Nanobody variants against a XerD-like recombinase domain

The starting design was a 117-residue nanobody that sat with all three CDRs against a patch of loops and strands on the Tyr recombinase domain of a XerD-like tyrosine recombinase from Streptococcus mitis. Every structure, and every judgment of whether an edit strengthened, weakened or preserved binding, was computed rather than measured.

Target: AEKKAEKPEILDLDSFWQGSDFPEGRLLALLILEMGLLPSEILALKVADINLDFQVLRIQKASQQRIVTIPTSLLSELEPLMGQTYLFERTGKAYSRQWAFRQLEAFVKEKGFPALSAQALREQFILRQIENKVDLYEIAKKSGLKTVLTLEKYR

Starting design: QLQLVESGGGLVQAGGSMRLSCAASGFSKIHQGGWHRQAPGKQRELVAKILFDLTAYDDSVKGRFTISRDNTKNTVYLQMNSLKVEDTAVYYCAARVYIRGVFYDYWGQGTQVTVSS

Structure prediction before any mutation:
Amino acid sequence: AEKKAEKPEILDLDSFWQGSDFPEGRLLALLILEMGLLPSEILALKVADINLDFQVLRIQKASQQRIVTIPTSLLSELEPLMGQTYLFERTGKAYSRQWAFRQLEAFVKEKGFPALSAQALREQFILRQIENKVDLYEIAKKSGLKTVLTLEKYR
Amino acid sequence: QLQLVESGGGLVQAGGSMRLSCAASGFSKIHQGGWHRQAPGKQRELVAKILFDLTAYDDSVKGRFTISRDNTKNTVYLQMNSLKVEDTAVYYCAARVYIRGVFYDYWGQGTQVTVSS
Repeated sequence: AEKKAEKPEILDLDSFWQGSDFPEGRLLALLILEMGLLPSEILALKVADINLDFQVLRIQKASQQRIVTIPTSLLSELEPLMGQTYLFERTGKAYSRQWAFRQLEAFVKEKGFPALSAQALREQFILRQIENKVDLYEIAKKSGLKTVLTLEKYR
Repeated sequence: QLQLVESGGGLVQAGGSMRLSCAASGFSKIHQGGWHRQAPGKQRELVAKILFDLTAYDDSVKGRFTISRDNTKNTVYLQMNSLKVEDTAVYYCAARVYIRGVFYDYWGQGTQVTVSS
């Protein structure tokens, strides 16, 4: 019999949509929370892989890709950045993973969630998809997961 | 220089079929392709668009028209079936290309499609 583990609760994160002293951390958090993207995927995103007209972005890993729908709520957040090479860049270069984690940490602390990691935000995405009755295979596809086995614990 | 070369237009009877082609000549690949049309006395309107393997259609042509692409030929197609007199218009190919970090939009000169009853 499966051991019943305590599941993470769905948090009220509506304050994330308000302004922030850490706007890059805010956008990172929103992309993870609303789209299930990994920080490494977000930092590698080029503007050429984002299409606001079709409301999609393309995540490429090695020889594989996936197309992820951009929620309408994020369009206004992305539009000002469409003149760059990378979505997250300084002088044409993508920001480092270390820098991204510091910005994310500062942002979630600002909003009163100092322990909320990128992994925890991705769990919030998964939990919200399940709450909304999204099929586990679809959640895995959106998240870039190769199997639904890691998602079974959230049912 | 990128140039869009349209072909396939002309006269067709209602209920018939016609295929439009739009080839991009030059060095840049089409990122997003599209077809628009302009009927006499009307504004130009989107008919269909394609990005990667995603497509979208105006409701008036959904189920009758199919947009497709051949990336090896850098060409976008519009297959028009079950044509109606209301489909009579000048059809314009549109292409968005990505060149050194910047998107550019190009238009063809248009091709007349006339549907007779």

Numbering runs sequentially along each chain and follows no antibody scheme. In CDR1, binder Q32 hydrogen-bonded to target N51 and D53 and rested against target F54. In CDR2, binder K49 formed a salt bridge with target D53 and joined L51 and L54 around target F54, while binder F52 lay against target R58 and I67. In CDR3, binder Y98 and F103 touched target A48. Each trial edited the best design so far, called the parent.

In trial 1, H31I with L54V was evaluated for binding, and the computed call was strongly unfavorable. Binder H31 had only grazed target A48 and N51, while L54 had covered target F54 and V56. The variant could not be placed reliably, leaving its contacts unknown.

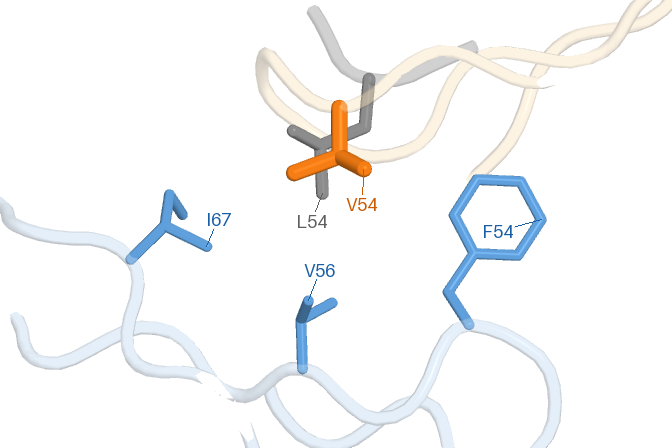
L54V is shown near target F54, V56 and I67, with the old side chain gray, the new one orange and target residues blue. Only one of the repeated predictions is pictured each time, with dashes for its possible hydrogen bonds; the text counts only contacts that most of the models share.

Trial 2 made L54I and A56V, and the predicted hold was looser. Binder I54 kept leucine's partners, and V56 pressed on target F54, which alanine had hardly reached. These contacts did not explain the loss.

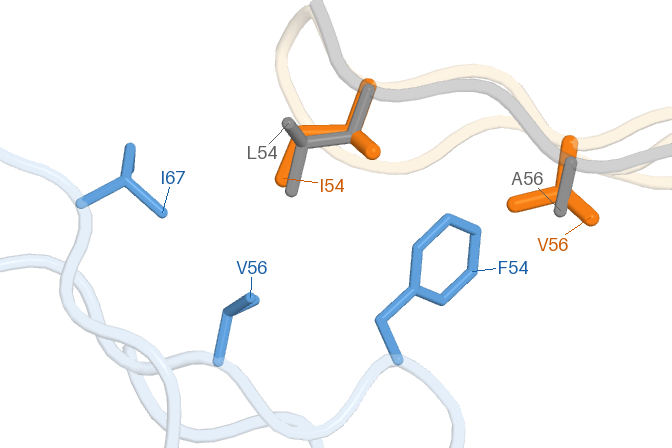
L54I and A56V are shown with target F54, V56 and I67.

In trial 3, the predicted affinity of H31L with Y98R came out far behind the parent. Both replaced residues had lain near target A48, but no dependable pose emerged to show what their replacements did.

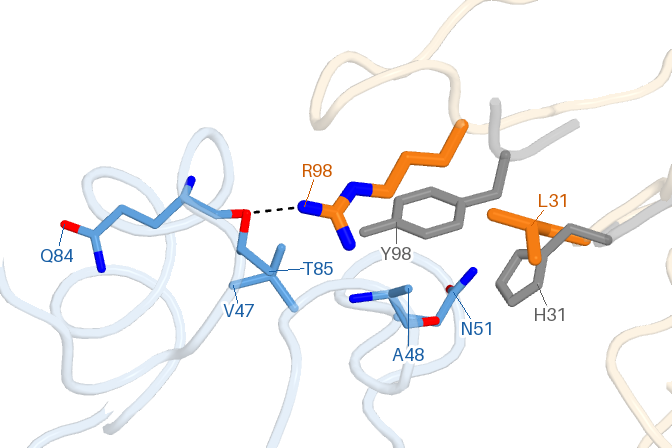
Y98R and H31L are shown with target V47, A48, N51, Q84 and T85.

Trial 4 evaluated H31F with Q32E, and the computed call was strongly unfavorable. The binder's placement was uncertain. Glutamate would put a negative charge beside target D53, where glutamine had made a hydrogen bond, so repulsion may have contributed.

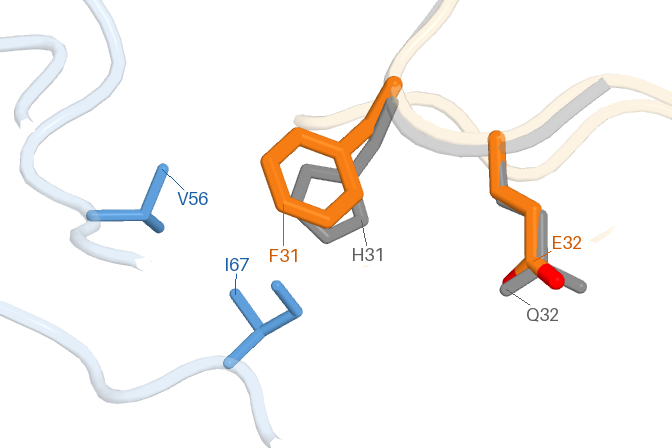
H31F and Q32E are shown with target V56 and I67, the old binder overlaid on the new pose.

Trial 5 made L51A, L54I and Y98R, and the predicted hold was tighter. Binder A51 kept leucine's contact with target F54 but gave up target N51, and I54 added target I67. Binder R98 traded tyrosine's packing against target A48 for hydrogen bonds to the backbone of target M82 and Q84. Nearby, binder H31 gained a hydrogen bond to the backbone of target I50, and binder F52 reached target N51 and V56. The small alanine may have let these neighbors settle closer, though no edit was isolated. This variant became the parent.

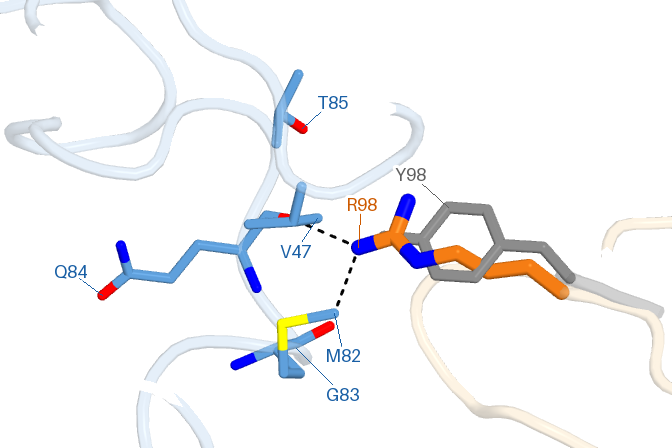
Y98R is shown with target V47 and M82 through T85, the old binder overlaid on the new pose.

In trial 6, the predicted affinity of H31M came out behind the parent. Methionine touched target A48 but could not replace histidine's hydrogen bond to the backbone of target I50, a likely reason for the drop.

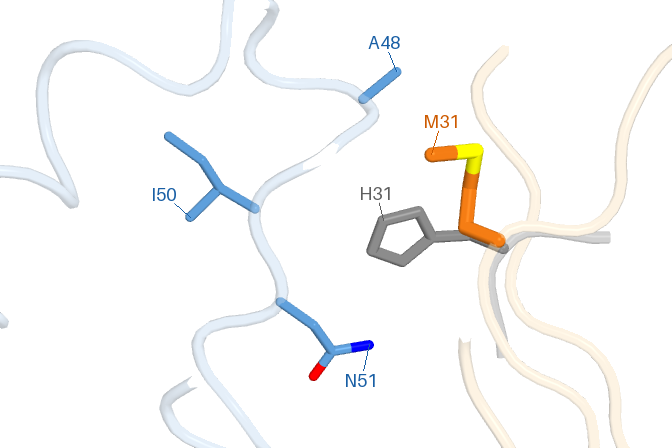
H31M is shown with target A48, I50 and N51.

Trial 7 evaluated Q32E with R98L, and the computed call was unfavorable. Binder E32 still bonded to target N51, but faced target D53 with a like charge instead of a hydrogen bond. Binder L98 leaned on target A48 without arginine's backbone bonds. Either edit could have been responsible.

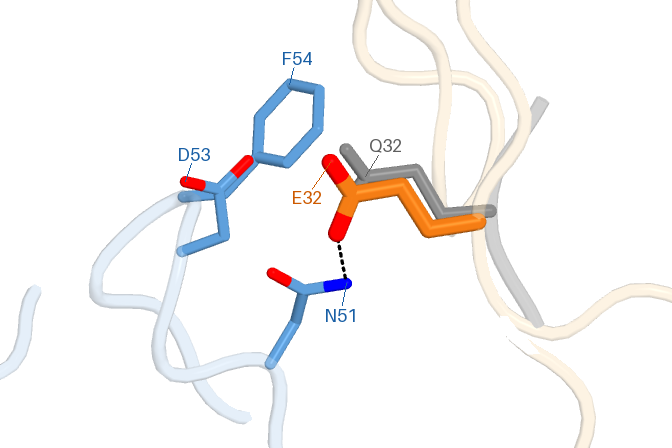
Q32E is shown with target N51, D53 and F54.

Trial 8 made R98F and Y104E, and the predicted hold was tighter. Binder F98 exchanged arginine's backbone bonds for nonpolar contact with target V47, and binder H31 gained hydrogen bonds to target N51 and the backbone of target A48. Position 104, in CDR3, had no lasting target contact before or after. The credit could not be divided, and both edits passed into the parent.

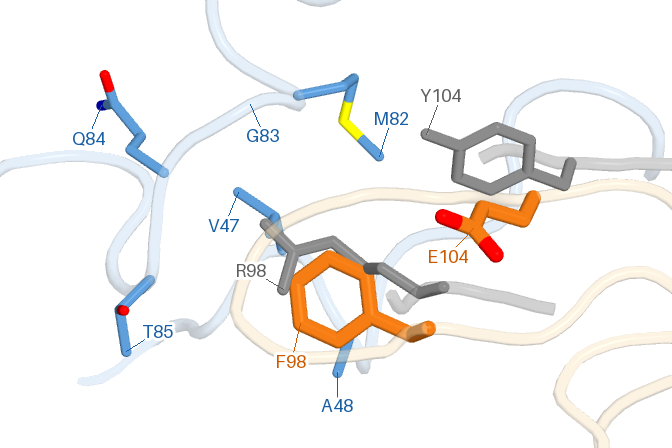
R98F and Y104E are shown with target V47, A48 and M82 through T85.

In trial 9, the predicted affinity of K49M with I50L came out far behind the parent, with no trustworthy pose. Binder I50, in CDR2, had only brushed target F54. Uncharged methionine could not keep lysine's salt bridge to target D53, which plausibly mattered.

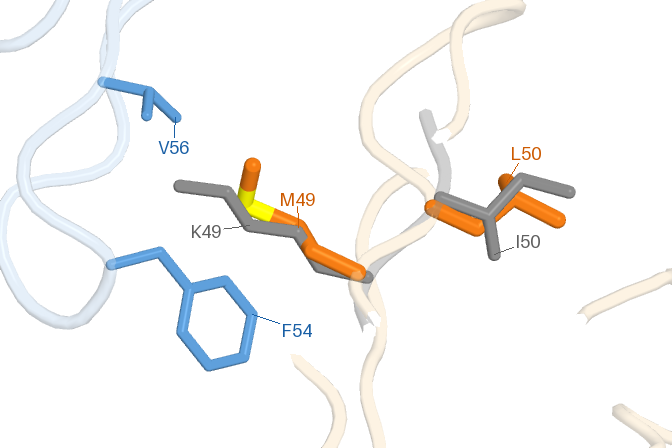
K49M and I50L are shown with target F54 and V56, the old binder overlaid on the new pose.

Trial 10 evaluated Q32N, A51F and F98Q, and the computed call was strongly unfavorable. The shorter binder N32 kept target N51 but lost target D53 and F54. Binder F51 spread beyond alanine's footprint onto target D49, I50, N51 and V56, while Q98 left target V47 to bond with the backbone of target Q84. The added packing evidently did not rescue the combination.

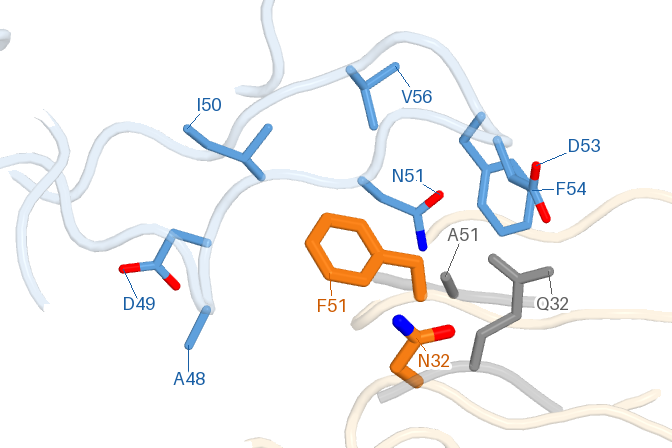
A51F and Q32N are shown with target A48 through N51, D53, F54 and V56.

Trial 11 made H31Y, Q32S and I54L, and the predicted hold was much looser. Binder Y31 bonded to the backbone of target I50 and L52, and L54 kept isoleucine's partners. Binder S32, however, scarcely reached target N51, and K49 swapped its salt bridge with target D53 for a backbone bond. Weaker pairing with that aspartate may explain the result.

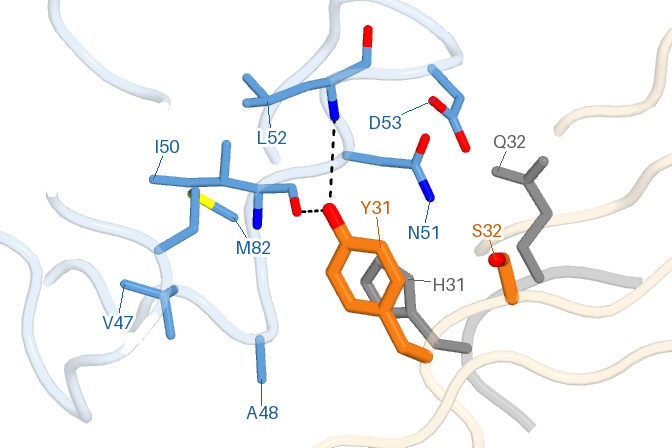
H31Y and Q32S are shown with target A48, I50 through D53, and M82.

In trial 12, the predicted affinity of H31Q, I50F and F52M together came out far behind the parent. The edits replaced the binder's hydrogen-bonding histidine, a marginal isoleucine and a ring that had spanned target D49, I50, N51, V56 and R58. The new pose was too uncertain to interpret.

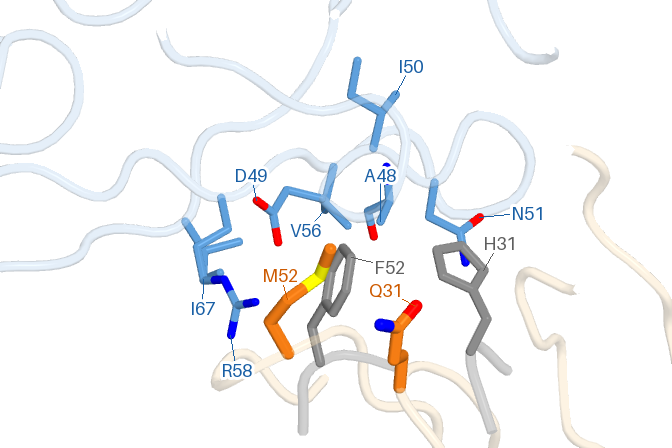
F52M and H31Q are shown with target A48 through N51, V56, R58 and I67.

Trial 13 evaluated Q32I, A56T and F98R, and the computed call was strongly unfavorable. Binder A56 had touched target F54, and F98 target V47. No reliable placement was found, but isoleucine's side chain could not have supplied glutamine's hydrogen bonds to target N51 and D53.

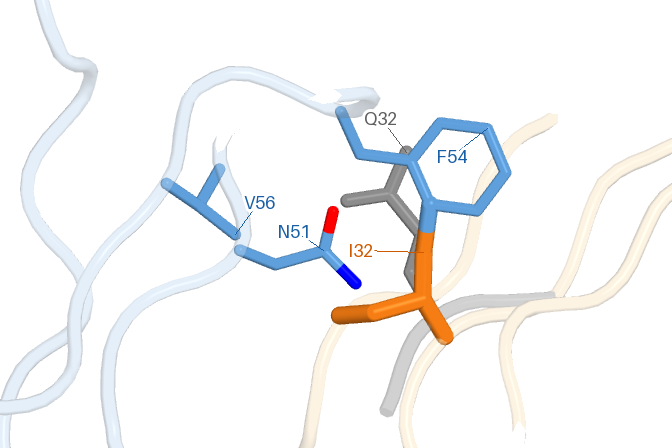
Q32I is shown with target N51, F54 and V56, the old binder overlaid on the new pose.

Trial 14 made Q32Y and F98R, and the predicted hold was much looser. Binder Y32 lay against target D53 without glutamine's hydrogen bonds, suggesting that a bulky ring suited this polar spot poorly. Binder R98 left target V47 for the backbone of target M82 and G83, and binder H31 shifted from target A48 to V47.

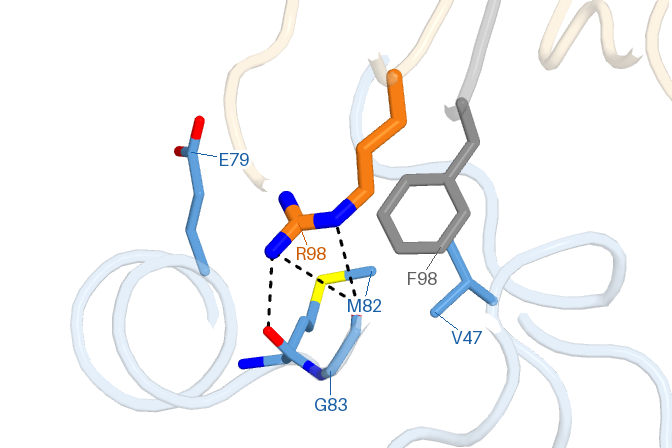
F98R is shown with target V47, E79, M82 and G83, the old binder overlaid on the new pose.

In trial 15, the predicted affinity of K29E came out ahead of the parent. Binder K29, in CDR1, had held a positive charge close to target R58, whereas glutamate formed a salt bridge with it. Turning repulsion into attraction probably accounted for the gain, and E29 was carried forward.

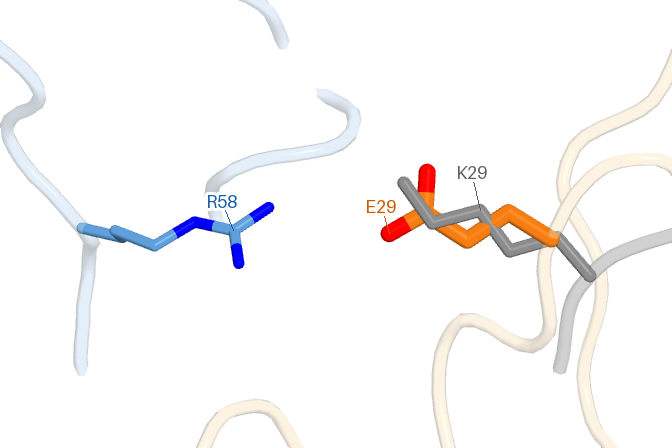
K29E is shown with target R58.

Trial 16 evaluated Q32T, D53N and F98S, and the computed call was strongly unfavorable. Binder T32 retained only the bond to target N51. Binder N53, in CDR2, lost aspartate's hydrogen bond to target Q65, and the small S98 let go of target V47 and A48. Any of these losses could have contributed.

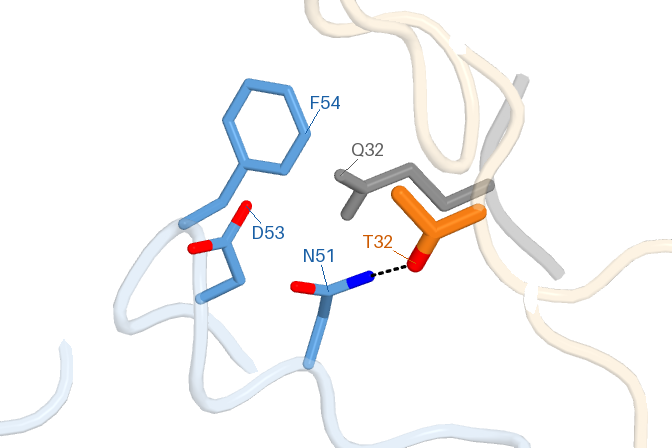
Q32T is shown with target N51, D53 and F54.

Trial 17 made F52N, I54V and F98Q, and the predicted hold was much looser. Smaller or more polar side chains replaced those covering target V47, F54, V56 and I67. Lost hydrophobic packing was a plausible cause, though there was no dependable pose to confirm it.

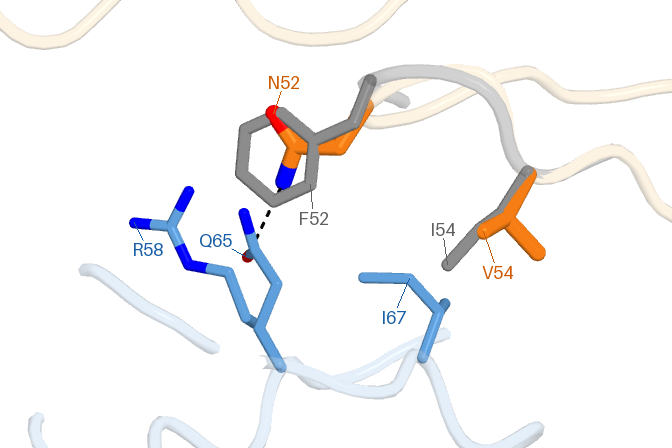
F52N and I54V are shown with target R58, Q65 and I67, the old binder overlaid on the new pose.

In trial 18, the predicted affinity of F98R came out about even with the parent, which was retained. Packing against target V47 and A48 gave way to hydrogen bonds with the backbone of target G83 and Q84, and binder H31 lost its bonds to target A48 and N51. The tie cautioned against crediting phenylalanine alone in trial 8, and pointed to Q32Y as the likelier problem in trial 14.

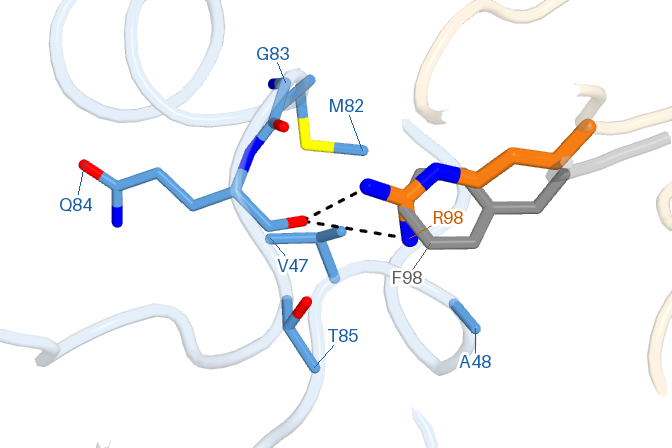
F98R is shown with target V47, A48 and M82 through T85.

Trial 19 evaluated H31Y, and the computed call was roughly neutral, leaving the parent unchanged. Tyrosine lost histidine's hydrogen bonds to target A48 and N51, but still touched both and kept the bond to the backbone of target I50. This suggested that the loss in trial 11 owed more to its other edits.

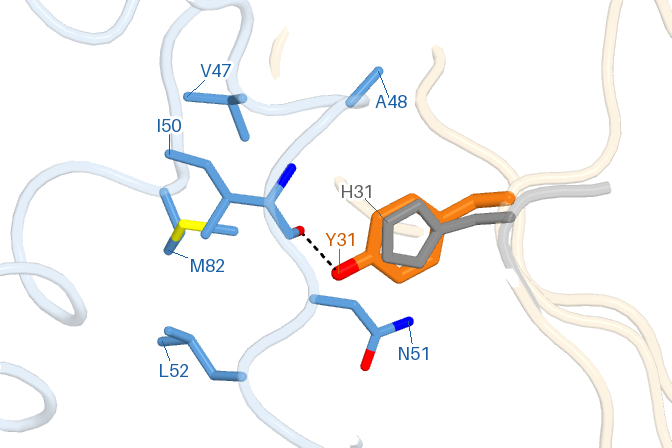
H31Y is shown with target V47, A48, I50, N51, L52 and M82.

The best design overall was the variant from trial 15, carrying K29E, L51A, L54I, Y98F and Y104E relative to the start. Its predicted binding ranked far above the starting design's, and its interface was modelled with moderate confidence.

Final design: QLQLVESGGGLVQAGGSMRLSCAASGFSEIHQGGWHRQAPGKQRELVAKIAFDITAYDDSVKGRFTISRDNTKNTVYLQMNSLKVEDTAVYYCAARVFIRGVFEDYWGQGTQVTVSS

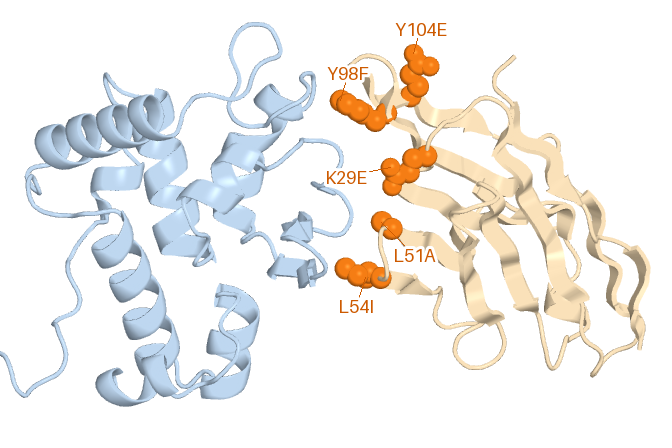
The final complex is shown with the target pale blue, the binder pale orange and the side chains that differ from the start as orange spheres.

Against this target, the predictions favor a polar core in which binder Q32 bonds to target N51 and D53 and binder K49 pairs with the same aspartate. Every variant that replaced either fell behind, although all carried other edits too. Single edits support an acidic residue at binder position 29, facing target R58, and histidine or tyrosine at position 31, apparently to bond with the backbone of target I50.

Around that core, the predictions favor hydrophobic cover for target F54, V56 and I67, supplied by binder F52 and I54 beside small alanines at 51 and 56, though these were never varied singly. Binder position 98 accepts either phenylalanine for packing or arginine for backbone hydrogen bonds. On the binder, the predictions argue against lysine at 29 and methionine at 31 and, less directly, against shortening, enlarging or charging Q32, neutralizing K49 or removing the ring at 52.